User: The target is the urease accessory protein UreE from Lichenihabitans: MQRATSIVRRAAVRRDRVTDRVTLDHERRHCRRIVLTSDGGADYLVDLEKASVLEEGDALKLDGGDLVLVVAAAQALLEIRAENPLRLLRVAWHIGNRHTPAEITAEAIYLEDDHVLAEMVRGLGASAATVMRPFRPERGAYHGSGGHGHSHTHDGWDEPSDTSGAA

The starting binder is this nanobody: EVQLAESGGGLVEPGGSLRLSCAASGRIFSILYMGWGRQAPGKQRELVATIRSSGSTYYVDSVKGRFTISRDNAKNTVYLQMNSLKPEDTAVYYCNAFYKDLGGPAEFSWGQGTQVTVSS

Backbone model:
């Protein structure tokens, strides 16, 4: 079983070194030590020094130097649309105040499916519908920096699951 | 870009058999693997079977012993022999390939999918 002890971030990924890929939903992209089965049917031992977030386009670096590309799995998301760009911007601001992971595009905002968030969004005058698609949430400004700029993450900065609802 | 041409889907009774095939064409330098995924309504797509260029195979547990993946390297074609089919095998089956174009970066493609329905 091949072993991966480090992450190569998207910008540094040499695509010619990629020999396999692994498709993971958002929850499973948070890991430290786990065995993952790739899309090519191989098992890899991920064994990171500390718990880390794998973003789409990042790669796991194998001991031999080959890369395993991280791909975001389709999952149930809330698709938020608004009748004009200003309203969509205002919704994004409210979502940001709640520290909710969000994927933001010019046309829509995507969240993990949540009844309370859907009601809040509708109360702001936007539409909300469930879709199945990859989730690529915005990376925070201080994500991965390690400085004091832990952006209101607590001791468990490596534990992002406890930031939900921290507006 | 690689085109994946799938065939063999259909309606079959429980206990029956189907054989899917998928041919890859286009600008292919090398194929690292080919395989099949499936997606039932309301579920995430799951890997079903994969065959690597080395000949190594993978099967999801729910199909082991019932499904056999094979390939014809000369034709860049992969086959999925599906025996002892069950209603829970009902899904759209998608061919996939992981390949290099002209020695460049590896790319992954899905086919358009073929419906397999197992129903009494």

Where do they meet?

Model: The site includes target R15 and D16 in a helix, V18, T19, D39 and G40 in loops, and D20, R21, T37 and G41 in strands, along with A74 and M132. Numbering is sequential along each chain, with no antibody scheme. All structures and binding effects here come from prediction, not laboratory measurement. Each mutant carries one binder replacement and is compared with the template, the best design so far.

User: True or false: P105N would favor binding.

Model: True, and the predicted gain is large. Both side chains rest against target R15 from CDR3, but binder K100 gains hydrogen bonds to the backbone of target D16 and V18, and binder R52 now packs against target G40. Removing proline's rigid ring may let the loop settle. This mutant becomes the template.

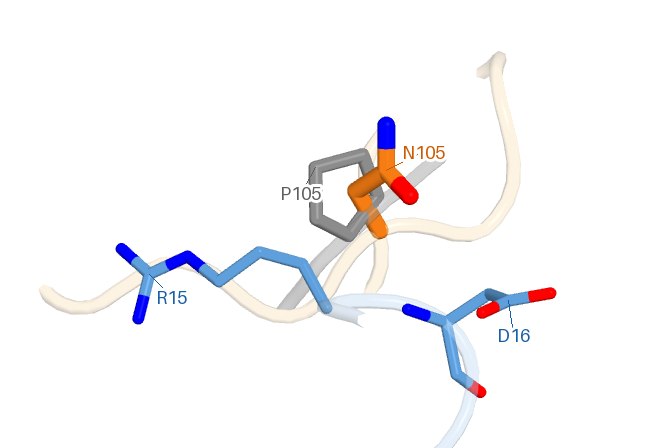
P105N beside target R15 and D16, with the old side chain gray, the new one orange and target residues blue. In every panel, a dashed line is a polar contact in that particular model; the description keeps to bonds found in a majority of the models.

User: What is the expected affinity change for R52V?

Model: A large predicted decrease. In CDR2, R52 forms a salt bridge with target D20 and a hydrogen bond to the target's G40 backbone. Short, uncharged valine makes neither and only grazes G40, while binder Y58 loses target T37.

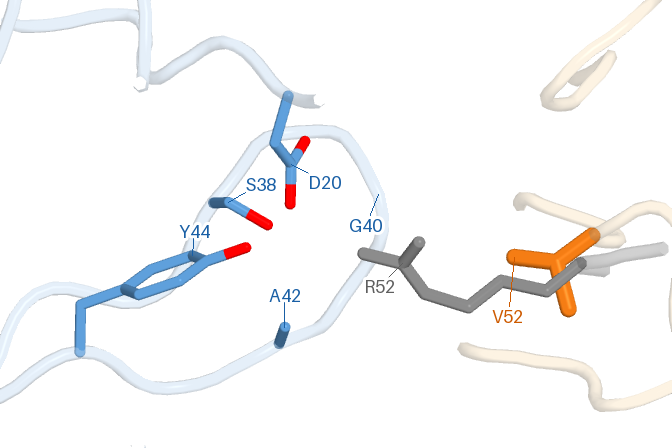
R52V near target D20, S38 and G40.

User: Tell me whether K100R affects binding.

Model: It seems to: predicted binding improves. Lysine and arginine at this CDR3 position both hydrogen-bond to the backbone of target D16 and V18, so those contacts don't explain the gain. The template now carries K100R/P105N.

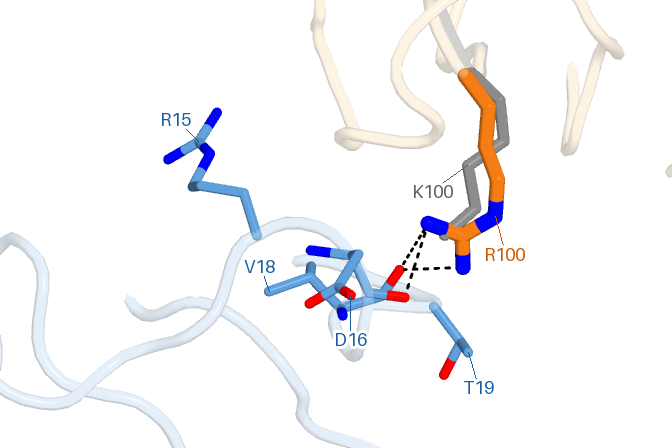
K100R near target D16 and V18.

User: Choose one label for N105F: beneficial, detrimental, or neutral.

Model: Detrimental, as modelled. In the current template, N105 touches target R15 and also hydrogen-bonds to the target's D16 backbone. Phenylalanine lies against both, but its ring cannot supply that bond, and the backbone link between binder A106 and target R15 disappears too.

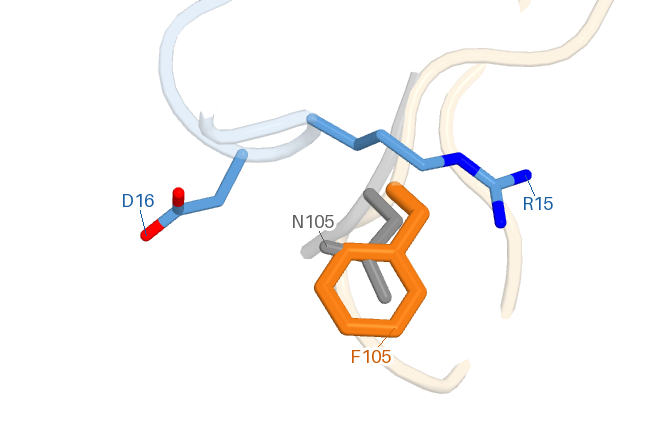
N105F beside target R15 and D16.

User: True or false: N105T would favor binding.

Model: False; it is predicted to disfavor binding. Threonine keeps the contact with target R15 but drops the bond to D16, perhaps because its hydroxyl has less reach than the amide. Binder Q44 gains a hydrogen bond to the target's A74 backbone, apparently without compensating.

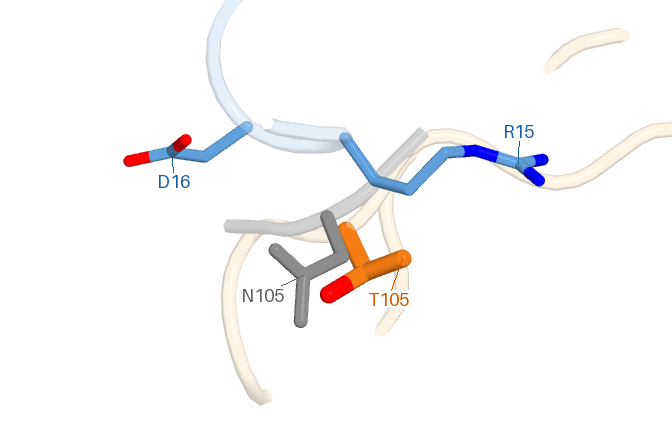
N105T beside target R15 and D16.

User: What affinity change is expected for F108M?

Model: None to speak of is predicted. Methionine lies against target R21 just as this CDR3 phenylalanine does, and binder F98 picks up target V18. A ring seems unnecessary here, though the template keeps F108.

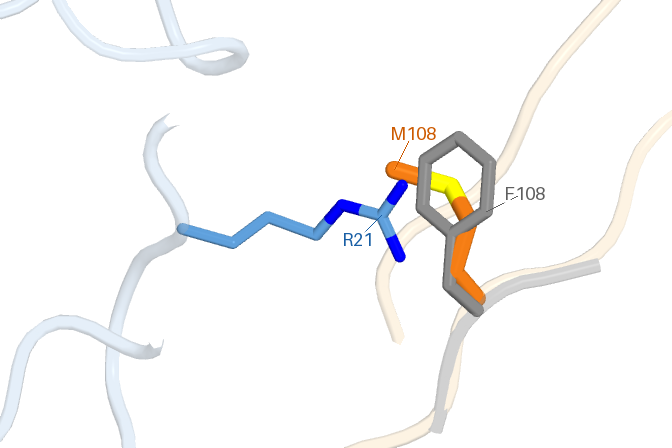
F108M beside target R21.

User: Tell me whether F98Y affects binding.

Model: It seems to: modelled binding weakens sharply. F98, in CDR3, sits against target T19, D20 and R21. The added hydroxyl may be hard to accommodate, but the mutant has no reliable pose to confirm that.

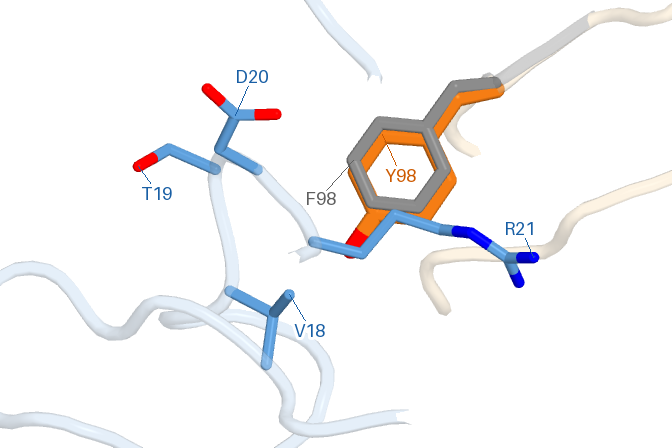
F98Y overlaid on the template's pose, near target T19, D20 and R21.

User: Is F98Q beneficial, detrimental, or neutral?

Model: Strongly detrimental in the prediction, with no dependable placement of the binder. A flexible, polar amide is probably a poor substitute for the flat, nonpolar ring covering target T19 through R21.

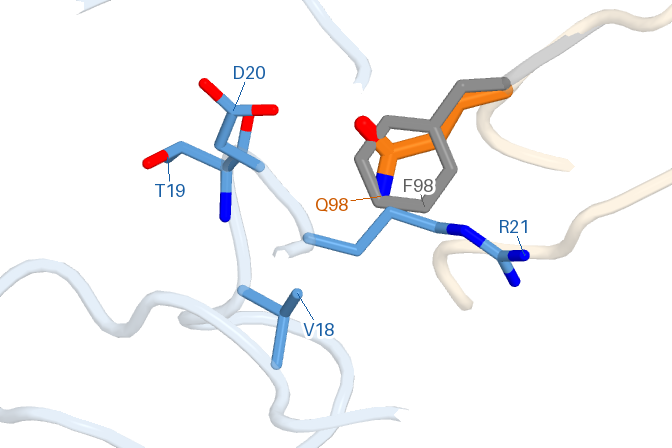
F98Q overlaid on the template's pose, near target V18 through R21.

User: True or false: R52V would favor binding now that the template has R100.

Model: False; predicted binding again falls steeply, and this time the pose is uncertain. Valine still offers nothing to replace the salt bridge to target D20 or the hydrogen bond to target G40.

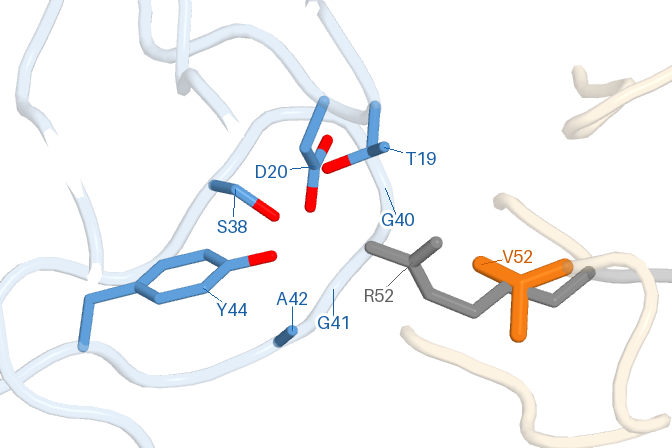
R52V overlaid on the template's pose, near target D20 and G40.

User: What is the expected affinity change for F98V?

Model: A large computed decrease. Valine is nonpolar but probably too small to span target T19, D20 and R21 as phenylalanine does. Its own contacts cannot be assigned reliably.

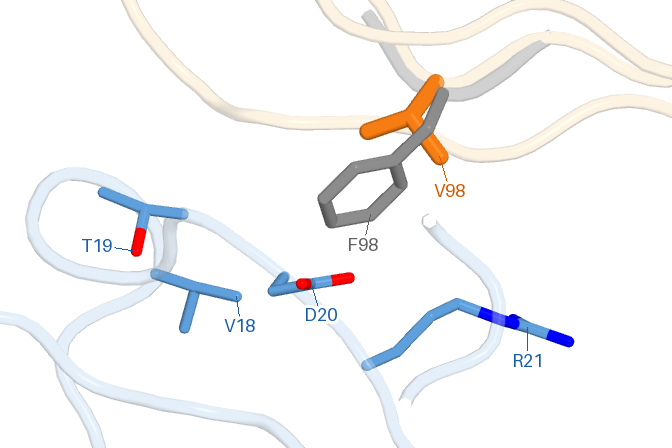
F98V overlaid on the template's pose, near target T19, D20 and R21.

User: Tell me whether R52Y affects binding.

Model: It seems to: predicted binding weakens. Tyrosine hydrogen-bonds to target D20 and S38 and touches G40, but the salt bridge is gone. Binder T50, F98 and R100 gain contacts, whereas binder Y33 loses target D20 and D39, and binder Q44 loses target M132. A neutral hydroxyl appears to be only a partial substitute for arginine's charged tip.

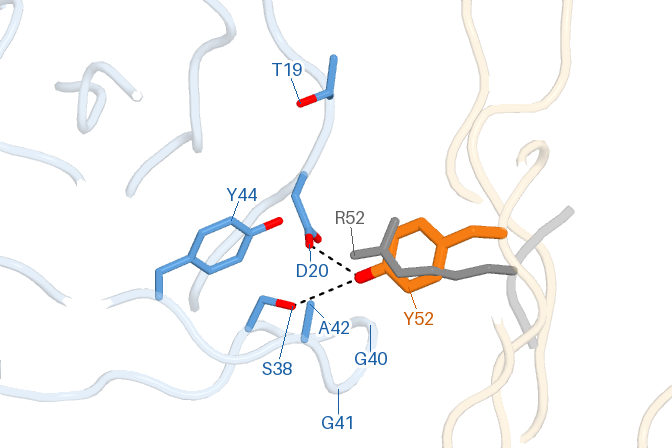
R52Y near target D20, S38 and G40.

User: Choose one label for Y33H: beneficial, detrimental, or neutral.

Model: Detrimental, by a wide predicted margin. Y33, in CDR1, hydrogen-bonds to target D20 and leans on target D39 and G40. Histidine may be too short to do both, although no trustworthy pose emerges.

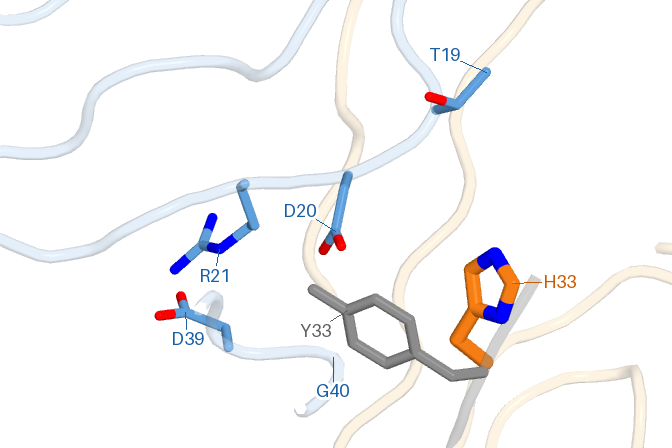
Y33H overlaid on the template's pose, near target D20, D39 and G40.

User: True or false: T50L would favor binding.

Model: False; it is expected to disfavor binding. Leucine keeps this CDR2 position against target G40 but lacks the hydroxyl that bonds to the target's D39 backbone. Binder Y33 and R52 also lose their bonds to target D20, suggesting that its bulk disturbs them.

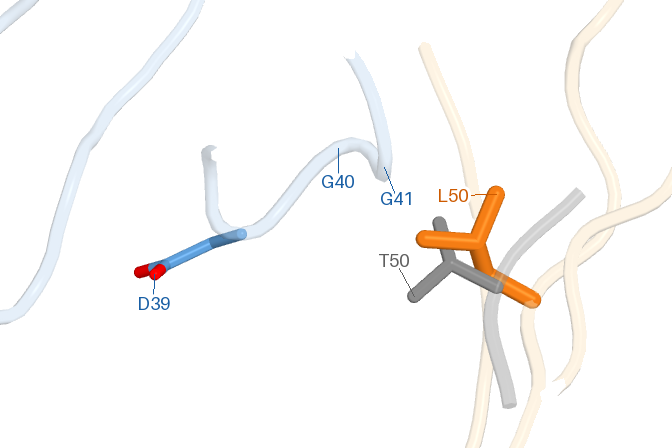
T50L beside target D39, G40 and G41.

User: What affinity change is expected for Y58N?

Model: Essentially none, as computed. This CDR2 tyrosine touches target T37 and G41, while asparagine reaches only G41. Binder Y33 also loses its hydrogen bond to target D20, and the contacts don't explain why these losses cost so little. The template keeps Y58.

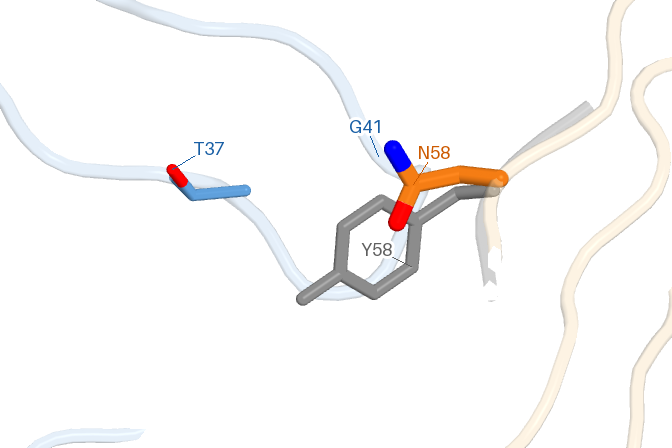
Y58N beside target T37 and G41.

User: Tell me whether Y33Q affects binding.

Model: It seems to: predicted binding weakens greatly, leaving no credible pose. Glutamine could in principle hydrogen-bond to target D20, but it probably cannot reproduce tyrosine's broad contact with target D39 and G40.

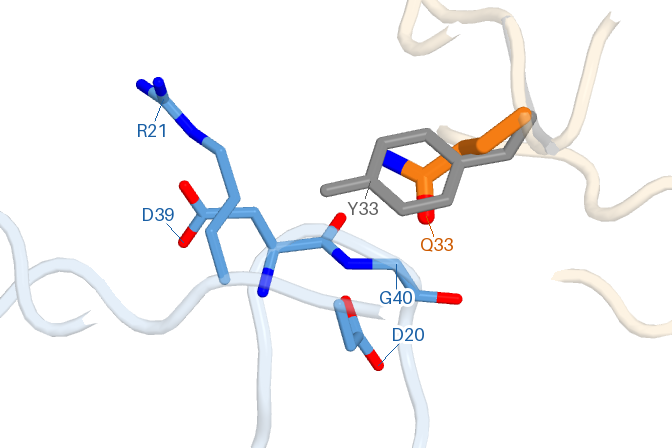
Y33Q overlaid on the template's pose, near target D20, D39 and G40.

User: Is G104Y beneficial, detrimental, or neutral?

Model: Neutral, as modelled. This CDR3 glycine only brushes target R15 and D16, whereas tyrosine settles against D16. There seems to be room for a ring but little reward, so G104 stays.

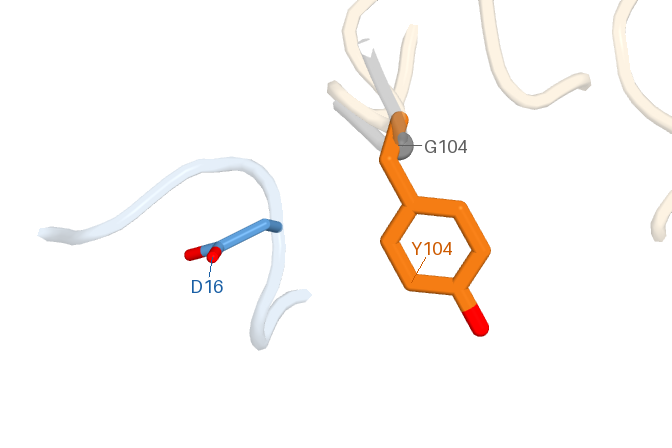
G104Y beside target D16.

User: True or false: R52L would favor binding.

Model: False; a large loss is predicted, and the binder's placement is uncertain. Leucine is longer than valine but equally unable to pair with target D20 or hydrogen-bond to target G40, which likely explains the result.

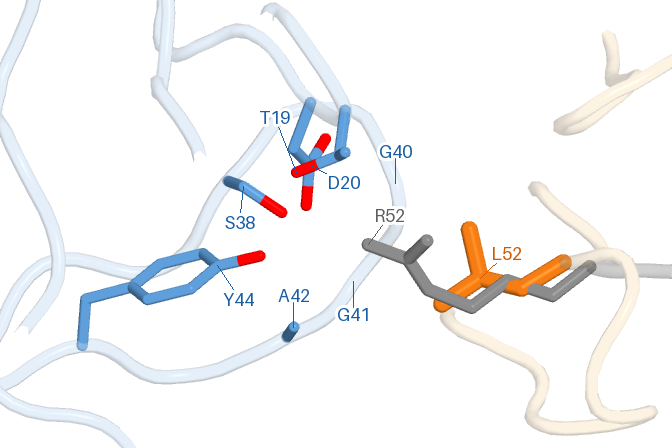
R52L overlaid on the template's pose, near target D20, S38 and G40.

User: What is the expected affinity change for Y33R?

Model: A large predicted decrease, with no reliable pose to inspect. Target D20 and D39 are acidic, yet a positive charge apparently cannot replace the way tyrosine fits against them and G40.

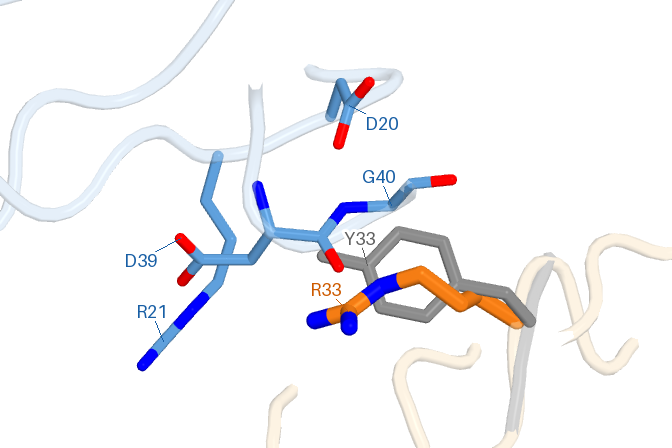
Y33R overlaid on the template's pose, near target D20, D39 and G40.

User: Which design is best overall?

Model: K100R/P105N, which is predicted to bind far better than the starting nanobody, with moderate confidence in its interface. Its sequence is: EVQLAESGGGLVEPGGSLRLSCAASGRIFSILYMGWGRQAPGKQRELVATIRSSGSTYYVDSVKGRFTISRDNAKNTVYLQMNSLKPEDTAVYYCNAFYRDLGGNAEFSWGQGTQVTVSS

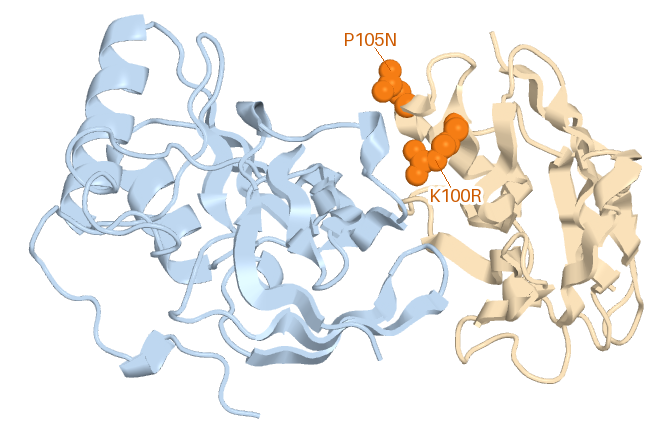
The final complex, with the target pale blue, the binder pale orange and the K100R/P105N side chains as orange spheres.

User: What does this target want from a binder?

Model: The predictions favor three binder side chains gathered around target D20: a positively charged R52 for the salt bridge, Y33 for a hydrogen bond and a ring against target D39 and G40, and F98 for a nonpolar face across target T19 through R21. Every replacement tried at these positions lowers predicted binding, even the conservative F98Y.

They also favor hydrogen bonds to the target's backbone: a small hydroxyl at binder T50 for D39, arginine at binder position 100 for D16 and V18, and an amide at binder N105 for D16. They disfavor leucine at 50, and proline, phenylalanine or threonine at 105. Binder positions 58, 104 and 108 look more forgiving, though each is judged on a single replacement. Above all, the predictions argue against putting an aliphatic side chain at binder position 52 or altering the rings at 33 and 98.